A minibinder against an aminoglycoside acetyltransferase

A tryptophan near the end of the target chain marked this site, sitting on a strand whose backbone edge was available for hydrogen bonding. The target was an aminoglycoside N(6')-acetyltransferase from Legionellaceae, possibly a single domain of it, and the binder was a 63-residue miniprotein. All structures and binding outcomes described here were computed, not measured.

Target sequence: MMPTNMMILLMGIAGTGKKTIGEAITTLASQFRLAHHHAWIDPVLKLLGNDAQVFWSLDDKGWAALNKARDVIFDTMTEVCSKETSFVITYELLANNSWHQEFFNQVQAVAQKRDDIGAVFWTKKGNF

Starting binder: MKFSEDNILSDEKIKEIIEKPTDKKEYLNKGGVSLILYIFKGEKYLILSIDGEPDEPSFIFNQ

The predicted pose of the binder on its target:
Amino acid sequence: MMPTNMMILLMGIAGTGKKTIGEAITTLASQFRLAHHHAWIDPVLKLLGNDAQVFWSLDDKGWAALNKARDVIFDTMTEVCSKETSFVITYELLANNSWHQEFFNQVQAVAQKRDDIGAVFWTKKGNF
Amino acid sequence: MKFSEDNILSDEKIKEIIEKPTDKKEYLNKGGVSLILYIFKGEKYLILSIDGEPDEPSFIFNQ
């Protein structure tokens, strides 16, 4: 028998129900913990005085701060959390950028260090 | 691996995997939500279904 830790990445455009799907999984399966991307993004944005409208206009220092907050979450998963815990991570598909590949690389690295089976799900259309 | 839409499974492929797998393992199958690992033609596929809709596209990126 092999305990199978999982790292599930829900990717999609805003409004496609990523958080709702993640909450459903973690409610129904207690081995899963939800790492919703707004949980680490929003505290940083609030200190910067930004709302969601200005997210795209962050300068290099703002993006570095967001990346550091994300690093804390991933380091916690890698170094602190039990190997018995599985994760559901949400992230947003953003038009016209390469951040998806960089983000995915970090998720993949965490899964590799934990020996998790990793999977990506594209959330389709919101309610169609 | 490369993060790409080219890795997204089609609905037809998902149906094929679900109908004729060599093996499967259920991680979750209750409350209208299922998360099942399928072995199909020597490959692993993890499929998430919500309310009987097994059409969330996916790919495996470790192992």
């Amino acid at each position: 028998m092999m305990p199978t830790n999982m790292m599930i990445l829900l990717m999609g455009i805003a409004g496609t129900g990523k958080k709702t799907i993640g909450e459903a999984i973690t409610t129904l399966a207690s081995q899963f913990r939800l790492a919703h991307h707004h949980a680490w993004i929003d505290p940083v944005l609030k200190l910067l005085g930004n709302d969601a409208q200005v997210f795209w206009s962050l300068d290099d220092k703002g993006w570095a701060a967001l990346n550091k907050a994300r690093d804390v979450i991933f380091d916690t998963m890698t170094e602190v959390c039990s190997k018995e815990t599985s994760f559901v991570i949400t992230y947003e598909l953003l038009a016209n950028n390469s951040w998806h590949q960089e983000f995915f690389n970090q998720v993949q690295a965490v899964a590799q260090k934990r020996d998790d089976i990793g999977a990506v799900f594209w959330t389709k259309k919101g309610n169609f | 691996m490369k993060f790409s839409e080219d890795n997204i499974l089609s609905d037809e492929k998902i149906k094929e995997i679900i109908e004729k797998p060599t093996d499967k393992k259920e991680y979750l199958n209750k409350g209208g939500v299922s998360l099942i690992l399928y072995i199909f033609k020597g490959e692993k596929y993890l499929i998430l279904s919500i309310d009987g809709e097994p059409d969330e596209p996916s790919f495996i990126f470790n192992q």

The tryptophan was target W122. Binder P57, F59 and F61 paired through their backbones with target W122, V120 and G118. On one face of this strand, binder F3, F59 and F61 gathered around target V120 and the helix bearing F104. On the other, binder L35, L46, L48 and S58 surrounded target F121. Each candidate was built on the running best and compared with it.

The candidate with F3->L and I8->F gave a predicted gain in affinity. Binder F3 had reached into a broad patch of the target. Leucine let go of L93, V120 and W122, but kept M11, H100, F104 and the backbone hydrogen bond to Q101. The new ring at binder position 8 lay against target V120 as well as W122, perhaps covering surface that the smaller leucine had vacated. Neither change could be credited alone, and both entered the running best.

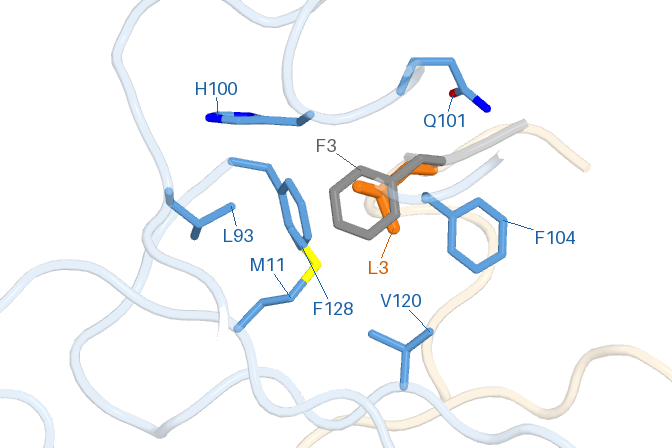
F3->L beside target M11, H100, Q101 and F104, with the old side chain gray, the new one orange and target residues blue. The close-ups each come from a single predicted structure, whose polar contacts are dashed; the description keeps to bonds found in a majority of the models.

Following L28->I and S58->T, predicted affinity was about level with that of the running best. Binder I28 added target I25 to the leucine's contacts with target L28 and A29, and T58 rested on target F121 as serine had. Binder P57, however, lost its backbone pairing and side-chain contact with target W122, possibly offsetting any benefit. Neither change was kept.

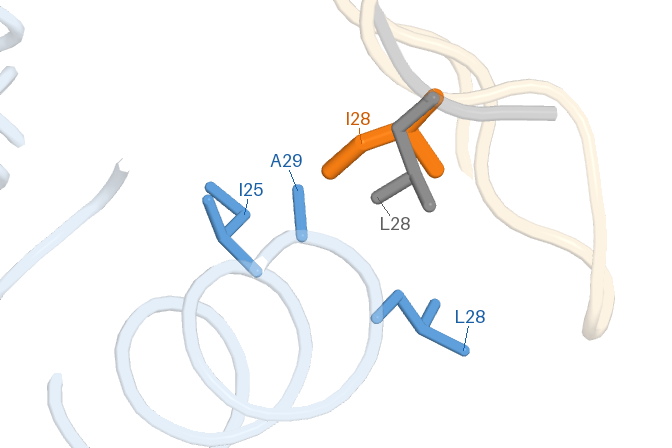
L28->I with target I25, L28 and A29.

The model suggested that L3->F with F8->K hindered recognition of the target. Phenylalanine at binder position 3 again reached target V120 and W122, while K8 touched W122 but gave up V120. A charged side chain may have been a poor substitute for a ring beside this greasy patch, though the return of F3 could also have contributed. The running best stood.

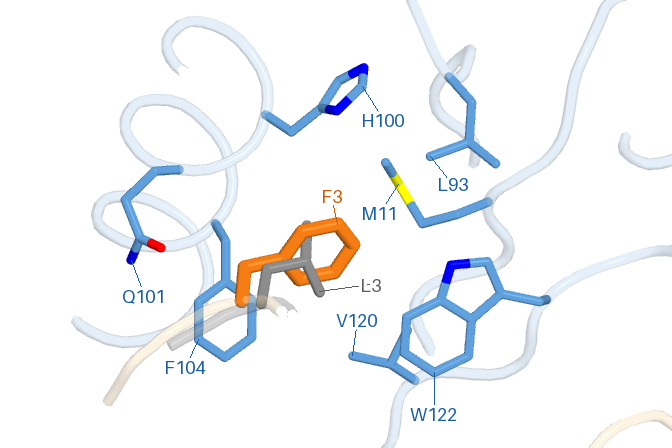
L3->F with target M11, H100, F104, V120 and W122.

Combining K30->E and L35->Q brought a large predicted loss, and the binder could no longer be placed reliably. Binder K30 had donated a hydrogen bond to the backbone of target L28, which a charged glutamate side chain cannot do. Binder L35 had nestled among target I8, F32 and F121, where a polar amide would be expected to fit badly. Either change could have been responsible, and both were dropped.

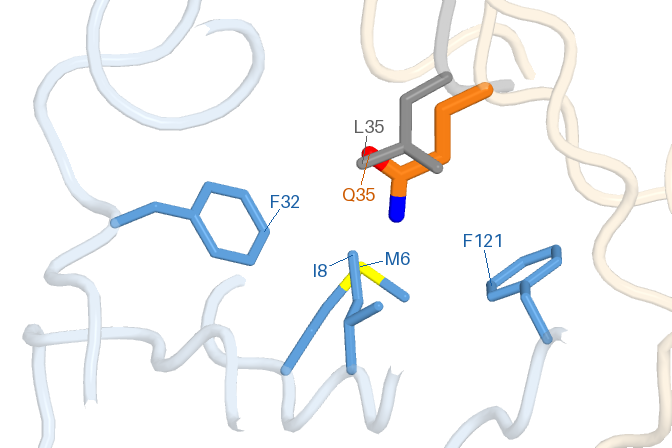
L35->Q with target M6, I8, F32 and F121.

With F8->A and S58->V, predicted affinity increased. Binder A8 made no lasting contact where the ring had covered target V120 and W122, so that ring was evidently dispensable. V58 put a nonpolar, strand-favoring side chain against target F121. Elsewhere, binder Y27, L37 and K44 picked up target Q31, M2 and P3, so the gain may have come from a wider resettling. The candidate became the running best.

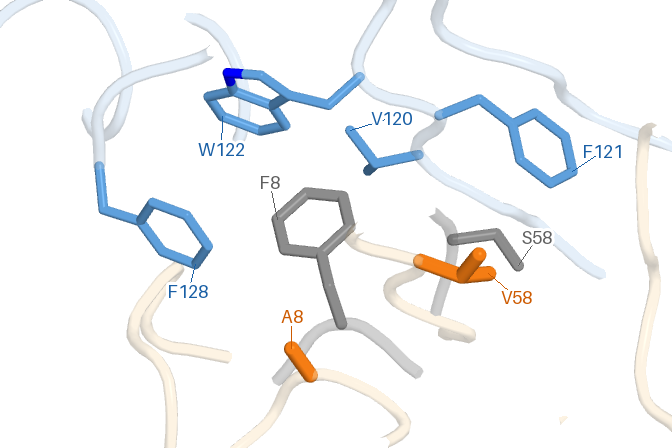
S58->V and F8->A with target V120, F121, W122 and F128.

According to the model, S4->L with L35->V greatly weakened recognition. Binder S4 had only grazed target F128, whereas leucine leaned on W122. The shorter V35 kept target I8 but exchanged F32 for I25. Binder M1 and L3 also lost their backbone hydrogen bonds to the target helix at Q101 and Q108. A dislodged N-terminus and a poorly filled pocket were both plausible causes, and the pair was discarded.

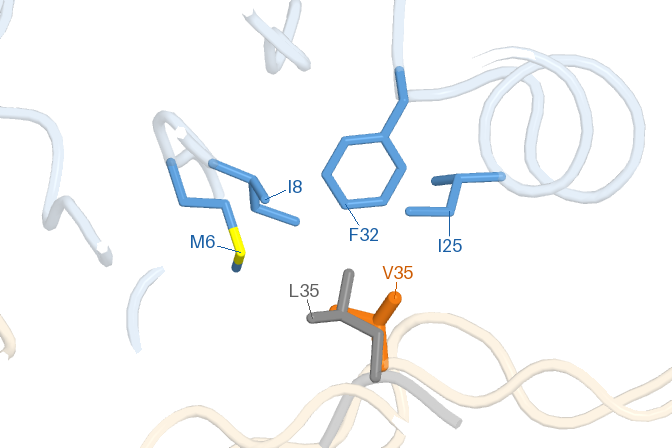
L35->V with target M6, I8, I25 and F32.

The single change P57->Y produced a large predicted loss. Tyrosine preserved the backbone pairing and side-chain contact with target W122, but lost the proline's contact with F128. Farther along, binder I60, F61 and N62 parted from target A119, A111 and D116. Proline's rigidity may have helped to set the course of the binder strand, and it stayed in the running best.

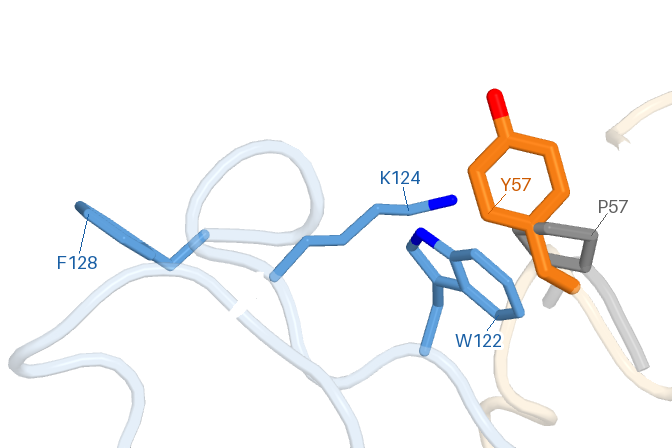
P57->Y with target W122, K124 and F128.

After L3->A and L48->F, predicted affinity fell steeply, and no dependable complex emerged. Binder L3 had lain against target F104 and W122, a gap that alanine was probably too short to span. Binder L48 had adjoined target F121, where a ring would demand more room. Neither change was carried forward.

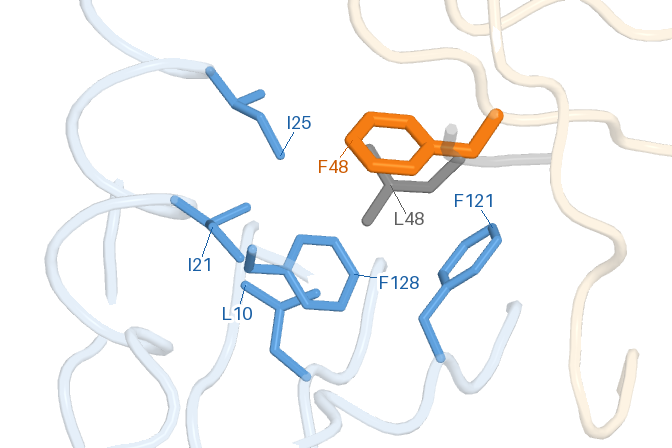
L48->F with target L10, I21, I25, F121 and F128.

The model indicated that L48->F with E56->F impaired recognition. Binder F48 added target I21 and I25 to its contact with F121. F56, replacing a glutamate that had hardly met target W122, spread over I21, F121, W122 and T123. The added contacts did not pay off, perhaps because the rings crowded one region, and binder L28 and D55 lost touch with target I25 and F121. The running best was unchanged.

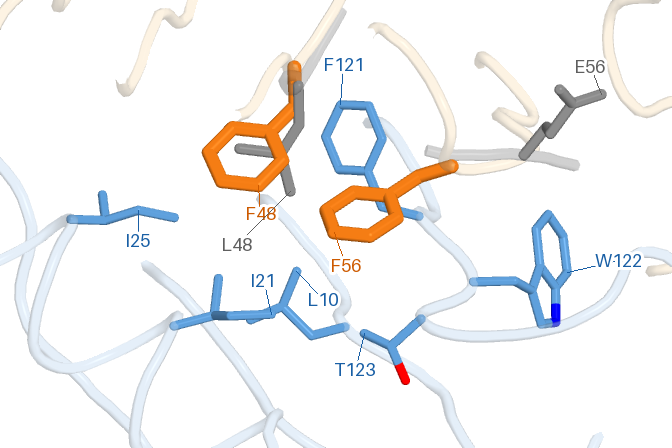
L48->F and E56->F with target I21, I25, F121, W122 and T123.

The candidate with E56->V and F59->M showed a predicted gain. Binder V56 brought a compact nonpolar group to target F121, in place of the loosely engaged glutamate. M59 retained the backbone pairing with target V120 and the contacts with V120 and W122, trading F128 for F104. Binder L3 also gained target M11, H100 and V120, as though the flexible methionine had let it settle deeper. The changes were not separated, and both joined the running best.

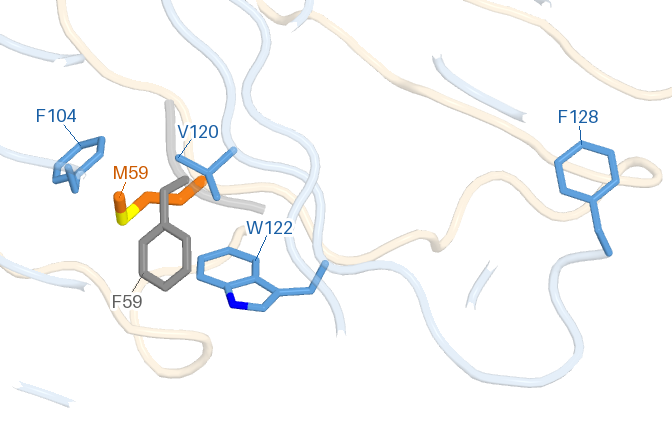
F59->M with target F104, V120, W122 and F128.

Predicted affinity dropped sharply following A8->G and K44->H. Binder A8 had only brushed target W122, and glycine made no persistent contact, although it may have loosened the loop. Binder K44 had hydrogen bonded to target T4 and rested against I117, and histidine did neither. The salt bridge from binder E5 to target K124 and the contact of binder L35 with target F121 also disappeared. The candidate was set aside.

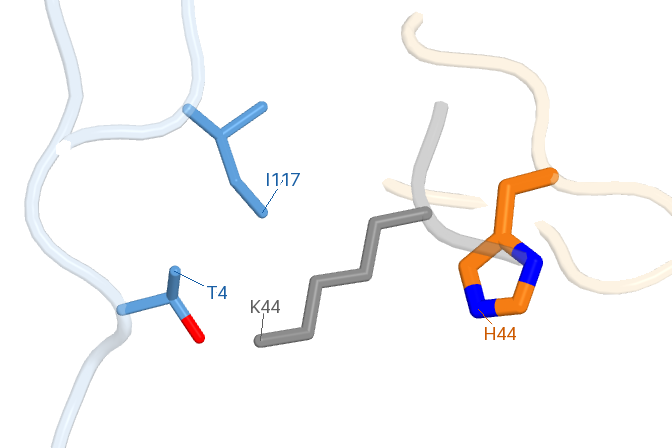
K44->H with target T4 and I117.

In the model, M1->L with D55->E left recognition essentially unaffected. Binder L1 kept the contact with target F104 and the backbone hydrogen bond to Q101, and also engaged Q108. Binder D55 had lacked a stable partner, while the longer glutamate reached target I21 and the backbone of K124. The loss of the salt bridge between binder E5 and target K124 may have helped cancel these additions. The running best was retained.

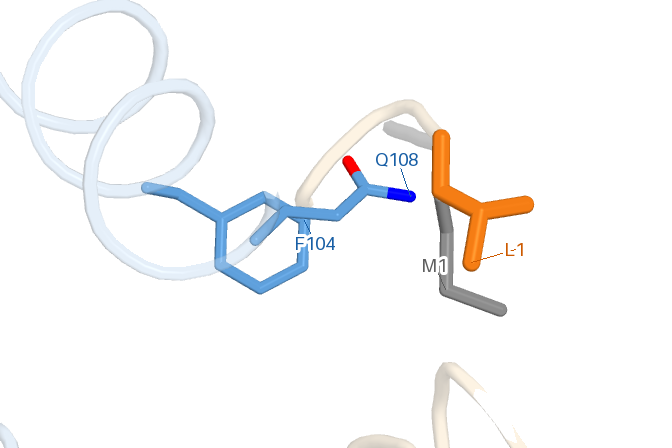
M1->L with target F104 and Q108.

Pairing S4->T with F61->M led to a large predicted loss. Binder position 4 merely skimmed target W122 before and after. Binder F61 had occupied the space between the target helix, at F104, V107 and Q108, and the strand from G118 to V120. Methionine kept these neighbors and the backbone pairing with G118, and even reached target M7 and L9, so its contacts did not explain the loss. A rigid, flat ring may have filled the space better, though T4 could not be ruled out. Neither change was adopted.

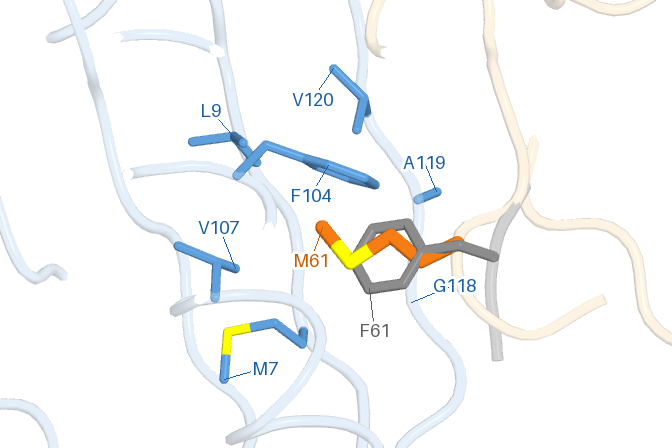
F61->M with target M7, L9, F104, V107 and V120.

With F61->E alone, predicted affinity decreased greatly, and the model found no trustworthy binding arrangement. The change removed the ring from among target F104, V107 and V120 and offered a carboxylate instead. Burying that charge would be costly, and nearby target D115 and D116 may have repelled it. Phenylalanine remained.

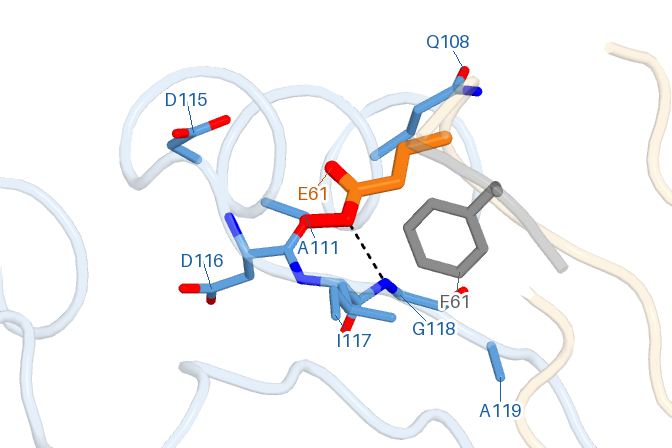
F61->E with target Q108, A111, D115, D116 and G118.

The model suggested that L28->K enhanced recognition. Binder L28 had lain against target I25 and L28, while lysine scarcely reached target L28. Its neighbors took over: binder Y27 gained target L28 and A29, and binder N29 formed a hydrogen bond to the backbone of target T27. A residue comfortable in water may have let the loop turn into a better position, which the still hydrophobic isoleucine had not encouraged. This candidate became the running best.

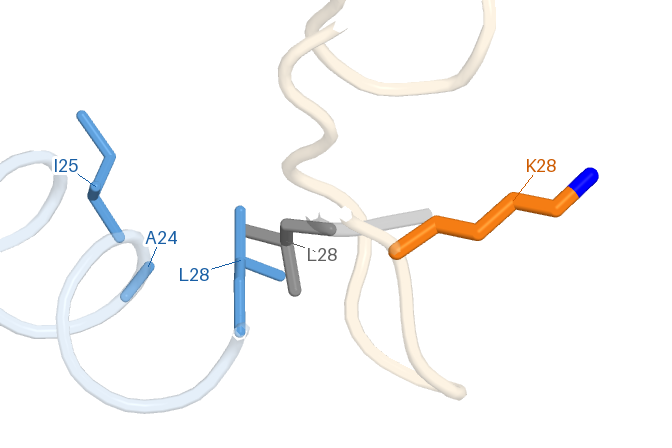
L28->K with target A24, I25 and L28.

K44->V with M59->T yielded approximate parity in predicted affinity. Binder V44 touched target I117, as lysine had and histidine had not. T59 kept the backbone pairing with target V120 and replaced methionine's nonpolar contacts at F104, V120 and W122 with a hydrogen bond to W122. New backbone hydrogen bonds from binder F61 and N62 to target Q108 and G118 may have compensated as well. The changes were not taken up.

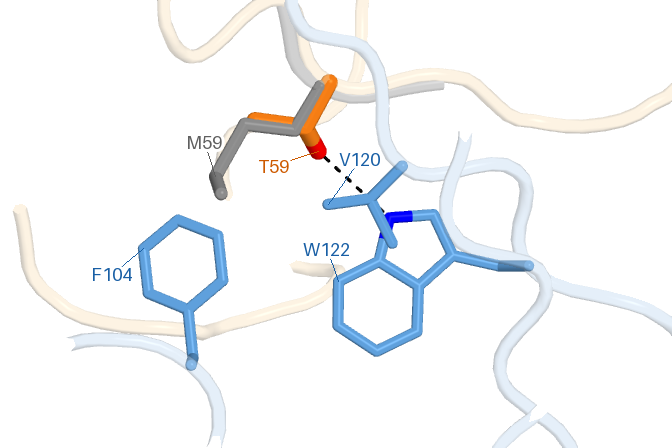
M59->T with target F104, V120 and W122.

Predicted affinity was maintained following V58->A. Binder A58 still met target F121, suggesting that this contact needed little side chain and that valine's bulk had not driven the earlier gain. The running best kept valine.

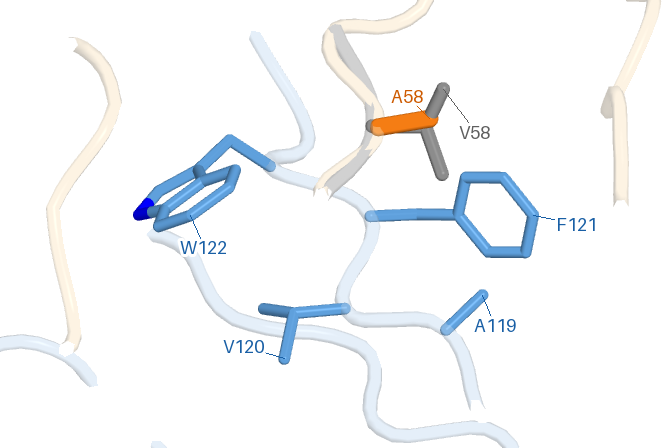
V58->A with target A119, V120, F121 and W122.

The best design overall was the L28->K candidate, which carried F3->L, I8->A, L28->K, E56->V, S58->V and F59->M. It had a confidently modelled interface and was predicted to bind far better than the starting design.

Final binder: MKLSEDNALSDEKIKEIIEKPTDKKEYKNKGGVSLILYIFKGEKYLILSIDGEPDVPVMIFNQ

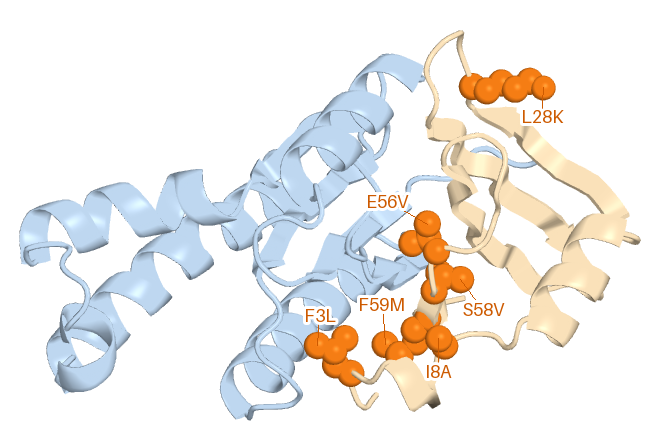
The whole final complex, with the target pale blue, the binder pale orange and side chains that differ from the start as orange spheres.

Taken together, the predictions favored a binder that paired its backbone with target G118, V120 and W122 and covered both faces of that strand. Toward target F104, they favored phenylalanine at binder position 61, leucine at 3 and methionine at 59, although threonine at 59 was tolerated alongside V44. Toward target F121, they favored leucines at binder positions 35 and 48, valine at 56 and a small residue at 58. Proline was preferred at binder position 57, lysine at 28 and a side chain able to reach target I117 at 44, while alanine sufficed at 8.

The clearest predicted liabilities, each tested alone, were glutamate at binder position 61 and tyrosine at 57. Paired changes also cautioned against a polar or shorter residue at 35, alanine at 3, glycine at 8, substitutions at 4 and extra rings near target F121. In these models, well-fitted side chains of moderate size mattered more than a longer list of contacts.